An arginine stands on a beta strand of this target, a bacterial GGDEF domain-containing protein, with helices close by. The starting nanobody was modelled with its CDR3 loop lying along that strand, backbone to backbone. Every structure and binding effect described here was predicted in silico, and none was measured.

Target: MASTSFYEQGSKLLTPSAFEFVLDTELKRAVRSQSFLTLVVLEAAREWDGMTVTADDGTVHEVAQIIGREVRDTDLLGHTDRGTVALVLLDADFEHSTRVIDRLISRIENYEFPTALRVAVGAACYPTHAVDAETLKRQAMSRPIAQWRGGPSHDRTSDRN

Starting nanobody: QVQLQESGGGLVQAGSSLRLACAATGSIFDWDGPGWYRQAPGKQRGMVAIIKGGDSIYYADSVKGRFTISRDNAKNTVYLQMNSLKPEDTATYYCHASRERHRRSVVIELFYWGQGTQVTVSS

The predicted pose of the binder on its target:
Amino acid sequence: MASTSFYEQGSKLLTPSAFEFVLDTELKRAVRSQSFLTLVVLEAAREWDGMTVTADDGTVHEVAQIIGREVRDTDLLGHTDRGTVALVLLDADFEHSTRVIDRLISRIENYEFPTALRVAVGAACYPTHAVDAETLKRQAMSRPIAQWRGGPSHDRTSDRN
Amino acid sequence: QVQLQESGGGLVQAGSSLRLACAATGSIFDWDGPGWYRQAPGKQRGMVAIIKGGDSIYYADSVKGRFTISRDNAKNTVYLQMNSLKPEDTATYYCHASRERHRRSVVIELFYWGQGTQVTVSS
Repeated sequence: MASTSFYEQGSKLLTPSAFEFVLDTELKRAVRSQSFLTLVVLEAAREWDGMTVTADDGTVHEVAQIIGREVRDTDLLGHTDRGTVALVLLDADFEHSTRVIDRLISRIENYEFPTALRVAVGAACYPTHAVDAETLKRQAMSRPIAQWRGGPSHDRTSDRN
Repeated sequence: QVQLQESGGGLVQAGSSLRLACAATGSIFDWDGPGWYRQAPGKQRGMVAIIKGGDSIYYADSVKGRFTISRDNAKNTVYLQMNSLKPEDTATYYCHASRERHRRSVVIELFYWGQGTQVTVSS
């Protein structure tokens, strides 16, 4: 049964703790049924004269509404951190999830936001990319190691930002 | 319609070589930060080799001198040449890259993983 502690006030967005609970539950179900599950993470930020600032809740809610129009009622959407929306695509292998993500990207990039917006999108699929919840979350939120600074001296020619 | 697709994995004996390829398919992208990662059973996914800034290359210590990453921008493909393979190199190898798109006042930064290709090295 839904409550204000399970959903963000005035919305269908799961709270951080509710999202964690539902993700764990659905992943266990996917394991038992040998089905696919994809976690998608979208991090929104404002762009202002080359500066990046975490998007406010109003902007996050606009992004969430765009997502909600493109996914099934059974898929799960949460406001999991400042500027961050997470989406669980149930019974969606990676190829199917890629098509959904491409559609979401198209809708978001064509939407008239009141200010400039940057949205980082990542995803990971059970079991393709991860077999447990912690790894799934880590992989969905992973950026490339573009800031690698370790290694032998011959690898350090441009390893500073 | 997979955005990044790995190929070239297989079962080989220790000391053998393999060449992995990661081809981008779908919409036109500009790649950034393409790299190879691997995950063995019971372990976390780790970096193997990445290309940064077009010409900076980084390798994990365990593969230095044996593996070579390269790319062919015209074919939108990144390669991993793996020589002197060891049983400890057994893993699923994943390609990862990102792209940016600018349209109106929105910038989308998308991070892609491929589906993986299995490399198994027997002793």

Numbering is sequential along each chain, with no antibody scheme applied. Edited residues always belong to the binder, and each round was compared with the reference, the best design up to then.

## Round 1: Gly33, Tyr58 and Arg103

The edits were tyrosine in place of Gly33 (CDR1), histidine in place of Tyr58 (CDR2) and lysine in place of Arg103 (CDR3). Gly33 had grazed target Pro144, Tyr58 had no lasting contact, and Arg103 had rested against target Glu109 and Asn110, hydrogen-bonding to the latter.

Predicted affinity rose, and this design became the reference. Lys103 kept the arginine's contacts, His58 brushed target Asn161, and Tyr33 found no stable partner. The pose also moved, so no single edit can take the credit.

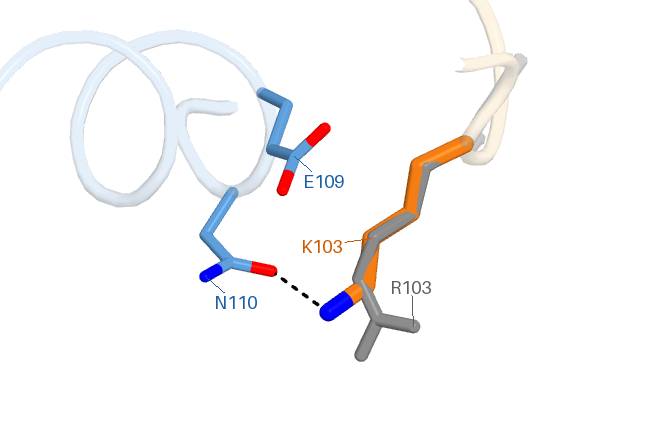
Lysine in place of Arg103 beside target Glu109 and Asn110, with the old side chain gray, the new one orange and target residues blue. Only one of the repeated predictions is pictured each time, with dashes for its possible hydrogen bonds; a bond that most other predictions lack is treated as absent in the text.

## Round 2: Ser105 to Val107

CDR3 received arginine in place of Ser105, isoleucine in place of Val106 and leucine in place of Val107. Their side chains had touched target Ala116, Glu109 and Phe113, and Arg118, respectively, while the backbone paired with target Leu117 and Val119.

The edits were predicted to weaken binding. Those contacts survived and Arg105 reached target Thr115, but the pose shifted and binder Glu100 lost its salt bridge to target Arg118. The added bulk may have been hard to seat.

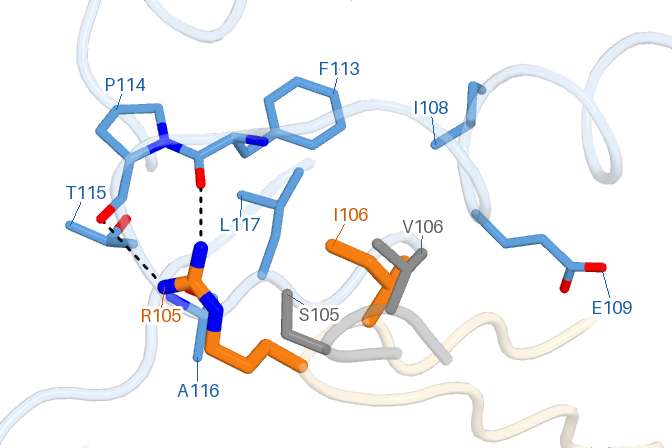
Arginine in place of Ser105 and isoleucine in place of Val106, near target Glu109, Phe113, Thr115 and Ala116.

## Round 3: Pro34, His58 and Leu110

This round put valine in place of Pro34, aspartate in place of His58 and isoleucine in place of Leu110. Only the CDR3 leucine had been firmly engaged, against target Ile105 and Val121.

Predicted affinity was higher, and all three edits were carried forward. Ile110 retained just the Ile105 contact, while Val34 and Asp58 had no steady partners. Branched residues like valine and isoleucine suit strands, but the contacts themselves do not explain the gain.

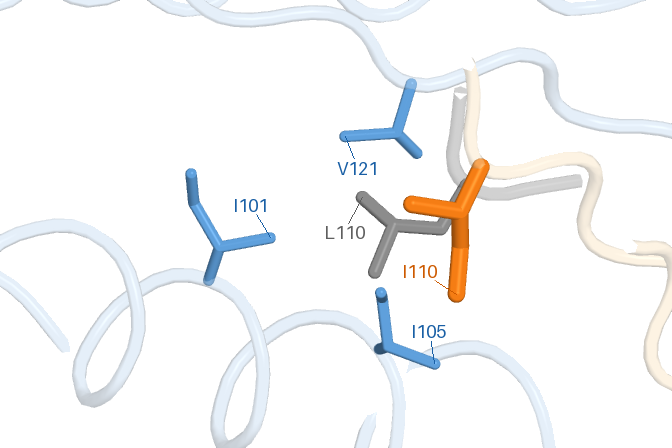
Isoleucine in place of Leu110, with target Ile101, Ile105 and Val121.

## Round 4: Phe111

The only edit was tyrosine in place of Phe111. This CDR3 ring had nestled among target Ala120, Val121, Gly122, Ala140, Met141 and Ser142.

Predicted affinity fell. Tyr111 kept the backbone bond to target Val121 but traded Ala140, Met141 and Ser142 for Arg143. The snug, largely nonpolar pocket probably accommodates a hydroxyl poorly.

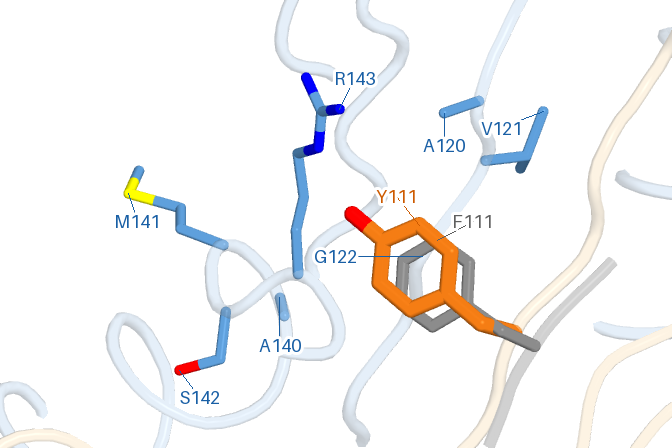
Tyrosine in place of Phe111, among target Ala120 to Gly122 and Ala140 to Arg143.

## Round 5: Gly53, Ser98 and Ser105

Here came serine in place of Gly53, isoleucine in place of Ser98 and arginine in place of Ser105. Gly53 in CDR2 had no regular partner; in CDR3, Ser98 had skimmed target Arg143 and Ser105 had lain against Ala116.

The combination was predicted to destabilize the complex. Arg105 added hydrogen bonds to the backbone of target Phe113 and Pro114, while Ser53 and Ile98 held nothing. Binder Ile108 lost target Val119, suggesting that gains at the edge came with looser central packing.

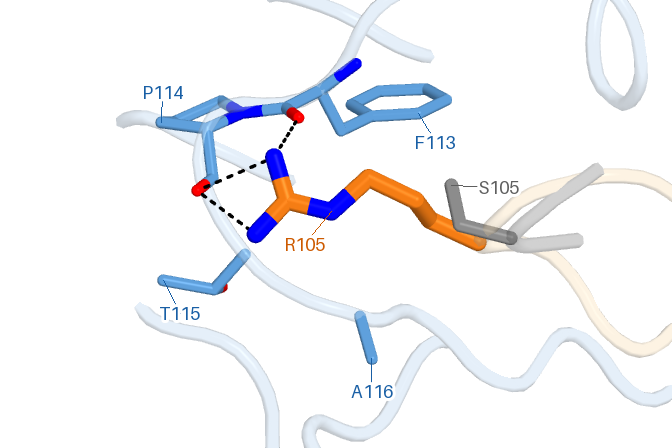
Arginine in place of Ser105, beside target Phe113 to Ala116.

## Round 6: Ser98, Ser105 and Phe111

Isoleucine in place of Ser98 and arginine in place of Ser105 were joined by tyrosine in place of Phe111. The originals had met target Arg143 (lightly), Ala116 and the pocket around Ala120, respectively.

Predicted affinity dropped sharply. Arg105 again bonded to the target backbone, but Tyr111 packed only against target Ala120 and Arg143. Lost pocket packing likely contributed.

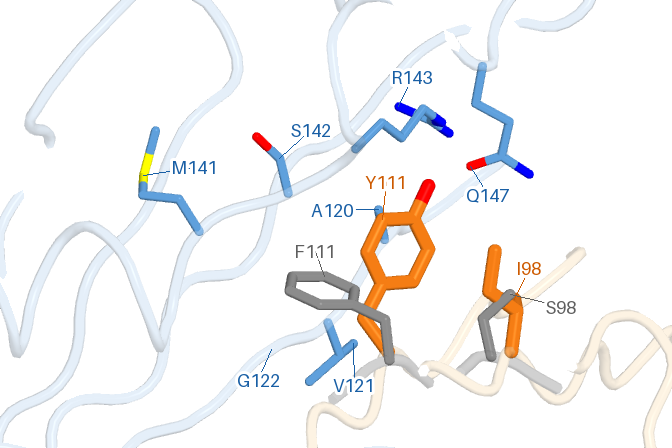
Tyrosine in place of Phe111 and isoleucine in place of Ser98, near target Ala120, Val121 and Arg143.

## Round 7: Ser98

Isoleucine in place of Ser98 was tried alone, replacing a residue that had only glanced off target Arg143.

This was predicted to weaken binding greatly. Ile98 made no lasting contact, and in the shifted pose binder Phe111 lost its packing on target Val121 and Gly122. Serine may help shape the loop, although the milder loss in round 5 shows that the cost depended on context.

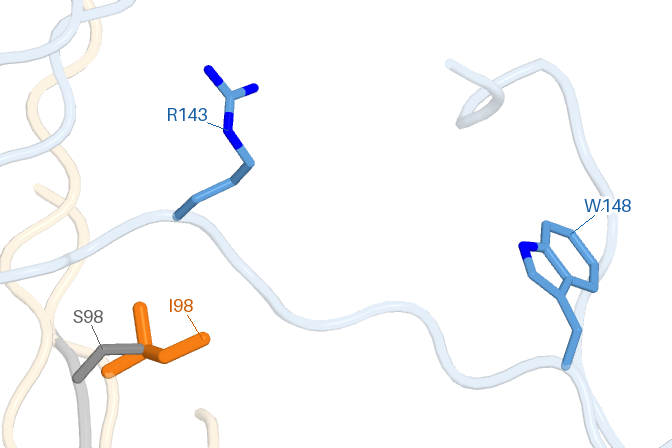
Isoleucine in place of Ser98, with target Arg143 and Trp148.

## Round 8: His102, Ser105 and Phe111

Arginine in place of His102 accompanied arginine in place of Ser105 and tyrosine in place of Phe111. His102 had no steady contact, while the others had occupied target Ala116 and the Ala120 pocket.

Predicted affinity was far lower. Arg102 sat near target Arg118, and Tyr111 again gave up much of the pocket. Charge repulsion plausibly compounded the poorer fit.

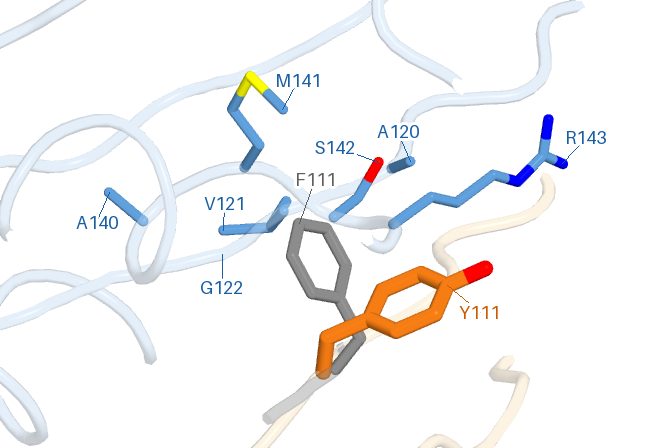
Tyrosine in place of Phe111, with target Ala120, Val121, Ser142 and Arg143.

## Round 9: Ile108

CDR3 took proline in place of Ile108, whose side chain had pressed against the target's Ile105, Ile108 and Val119.

Predicted affinity fell steeply, and no reliable pose emerged, so new contacts could not be read. Proline probably both sacrificed hydrophobic packing and distorted the paired strand.

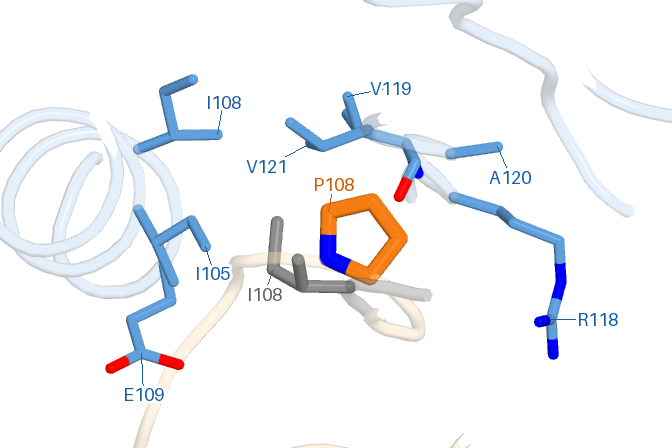
Proline in place of binder Ile108, laid onto the reference pose near target Ile105, Ile108 and Val119.

## Round 10: Arg104, Ser105 and Phe111

The edits were glycine in place of Arg104, arginine in place of Ser105 and tyrosine in place of Phe111. Arg104 had no stable partner in the reference; Ser105 had touched target Ala116, and Phe111 had filled its pocket.

Binding was predicted to weaken. Gly104 made no steady contact, Arg105 moved from target Ala116 to Thr115, and Tyr111 leaned toward target Arg143 and Pro144. As tyrosine alone had been unfavorable, this said little about glycine.

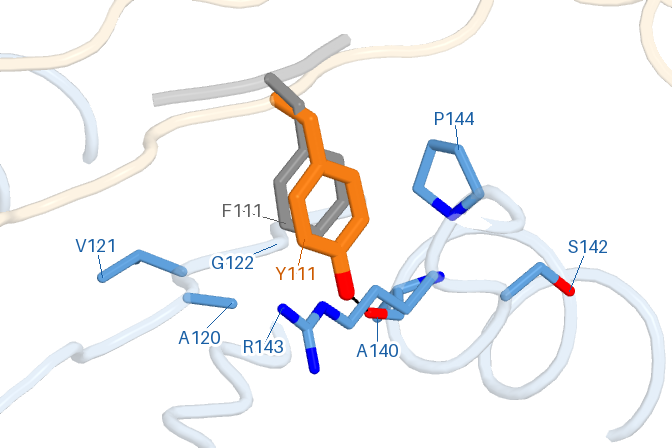
Tyrosine in place of Phe111, near target Ala120, Arg143 and Pro144.

## Round 11: Ile57, Lys103 and Val106

This variant had valine in place of Ile57, arginine in place of Lys103 and alanine in place of Val106. Ile57 in CDR2 had been unengaged, Lys103 had met target Glu109 and Asn110, and Val106 had touched target Glu109 and Phe113.

The set was predicted to destabilize the complex severely. Arg103 formed a salt bridge with target Glu109 but let go of Asn110, and Ala106 reached only Phe113. Thinner packing may have outweighed the new charge pair.

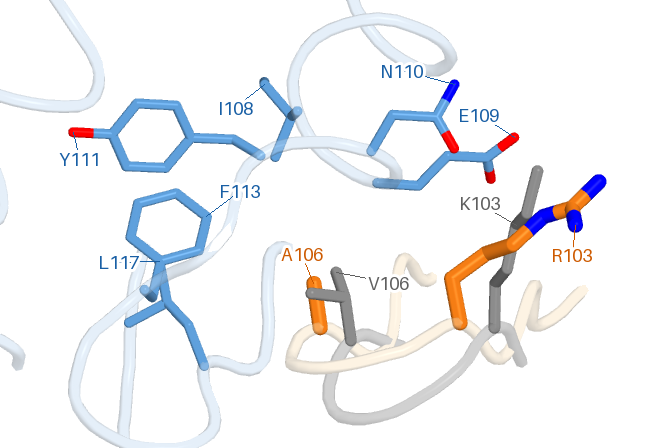
Alanine in place of Val106 and arginine in place of Lys103, beside target Glu109, Asn110 and Phe113.

## Round 12: Glu100

Arginine in place of Glu100 reversed a CDR3 charge that had formed a salt bridge with target Arg118.

Predicted affinity plunged. Arg100 lay close to that same arginine and the pose moved, most likely because attraction had become repulsion.

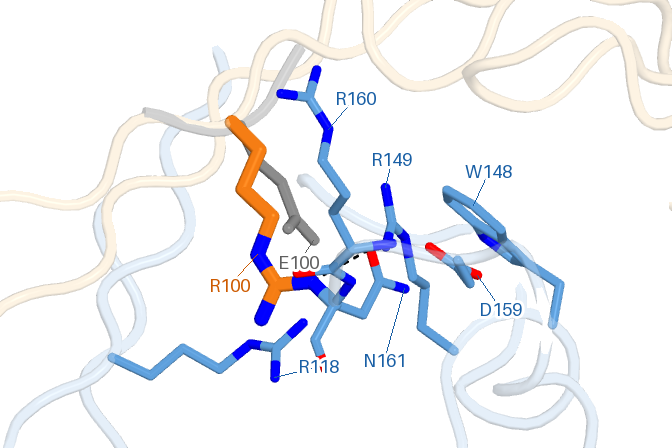
Arginine in place of Glu100, with target Arg118, Trp148 and Arg149.

## Round 13: Arg104

Next came leucine in place of Arg104, a CDR3 residue without a persistent contact.

Predicted affinity was much lower. Leu104 settled against target Asn110, but binder Ser105 lost target Ala116 and binder Phe111 lost its packing on Val121. The new contact may have pulled the loop out of position.

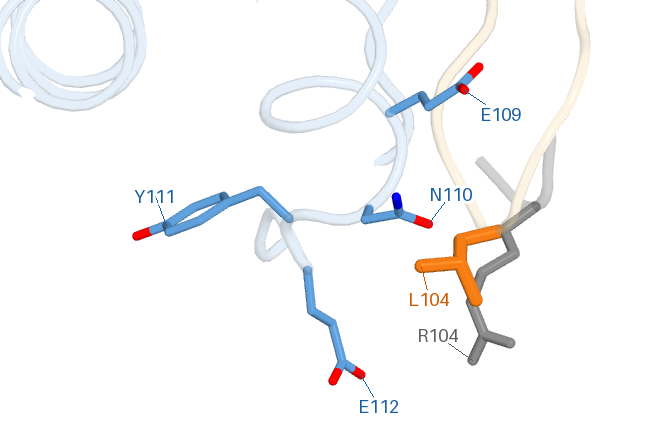
Leucine in place of Arg104, near target Glu109 to Glu112.

## Round 14: Lys52

CDR2 received serine in place of Lys52, which had no steady hold on the target in the reference.

The edit was predicted to strengthen binding, and it entered the reference. Ser52 had no partner either, but binder Tyr33 now met target Arg149, binder Gln44 met Pro144, and binder Arg45 made a backbone bond with Gln147. Removing a long, positive side chain may have eased the approach to this arginine-bearing region.

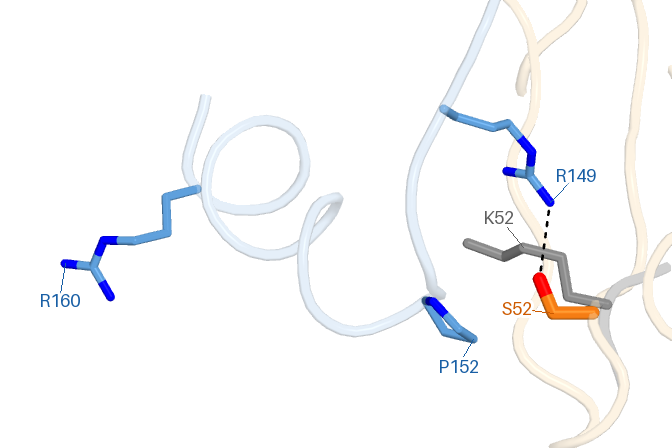
Serine in place of Lys52, with target Arg149, Pro152 and Arg160.

## Round 15: Arg104, Ser105 and Ile110

Glycine in place of Arg104 and glycine in place of Ser105 came with leucine in place of Ile110. The old residues had touched target Asn110 (faintly), Ala116 and Ile105, respectively.

Predicted affinity fell a long way. Leu110 regained target Val121, but Gly105 kept only its backbone bond to Leu117, and binder Tyr37 lost target Arg143. Adjacent glycines may have left the loop too flexible.

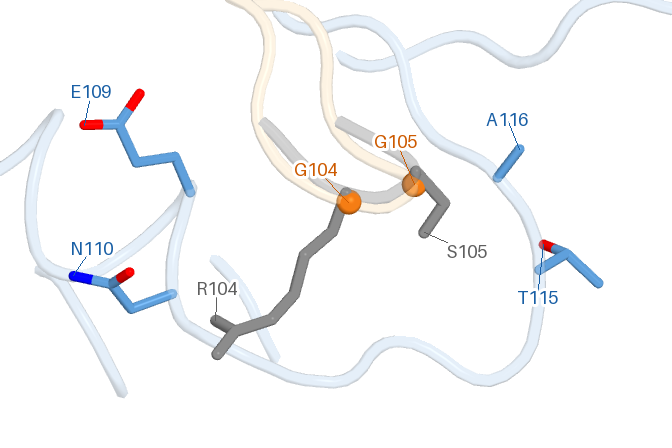
Glycines in place of Arg104 and Ser105, near target Asn110, Thr115 and Ala116.

## Round 16: Val107, Ile110 and Phe111

The edits were leucine in place of Val107, leucine in place of Ile110 and histidine in place of Phe111. These had packed against target Arg118, Ile105 and the Ala120 pocket, respectively.

Together they were predicted to destabilize the complex markedly. The leucines kept those partners, but His111 lost its packing on target Val121, Gly122, Ala140 and Met141. Like tyrosine, this more polar ring seemed a poor match, though its share was not isolated.

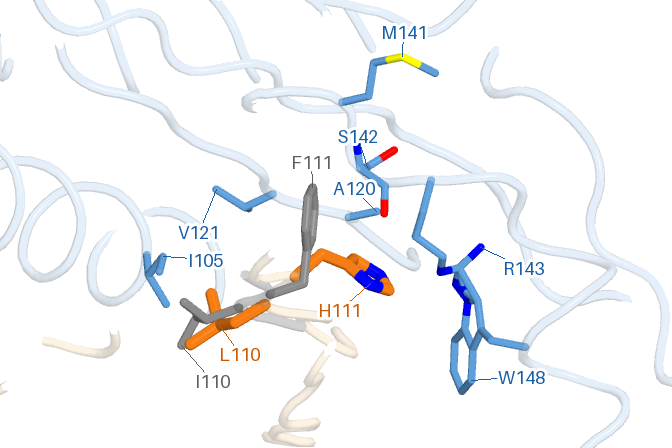
Histidine in place of Phe111 and leucine in place of Ile110, near target Ile105, Ala120, Val121 and Arg143.

## What this target wants

The best design came from round 14, with a confidently modelled interface and predicted affinity far above the start. It carried Tyr33, Val34, Ser52, Asp58, Lys103 and Ile110.

Final nanobody: QVQLQESGGGLVQAGSSLRLACAATGSIFDWDYVGWYRQAPGKQRGMVAIISGGDSIDYADSVKGRFTISRDNAKNTVYLQMNSLKPEDTATYYCHASRERHKRSVVIEIFYWGQGTQVTVSS

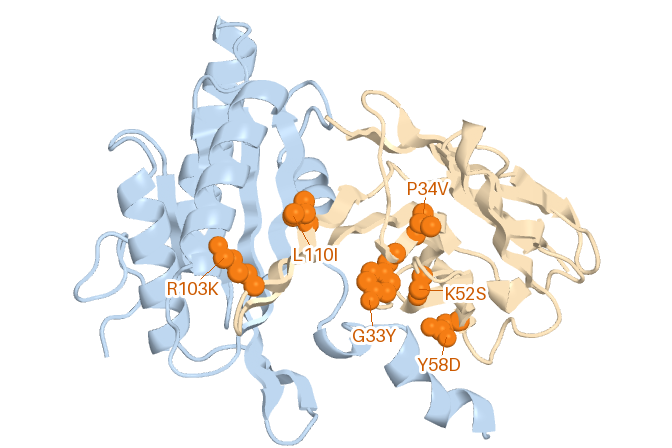
The final complex, with the target pale blue, the binder pale orange and side chains that differ from the start as orange spheres.

The predictions favored a CDR3 that extends the target's sheet, with binder residues 105, 107, 109 and 111 bonding to the backbone of target Leu117, Val119 and Val121. Along it, they favored branched hydrophobic side chains at 106, 107, 108 and 110, and phenylalanine at 111. Around that core, binder Glu100 paired with target Arg118, binder Arg101 with target Glu109, and binder Glu109 with target Arg143. The framework's Tyr37 and Trp113 added packing on target Arg143.

Residues with little direct contact mattered too: the predictions preferred serine at 52 and 98, and arginine over leucine at 104. They argued against proline in the paired strand, a polar ring at 111 and positive charge facing target Arg118. Arginine at 105 appeared only in designs with lower predicted affinity, though it was never tried alone. New contacts at the rim repeatedly failed to make up for a disturbed core.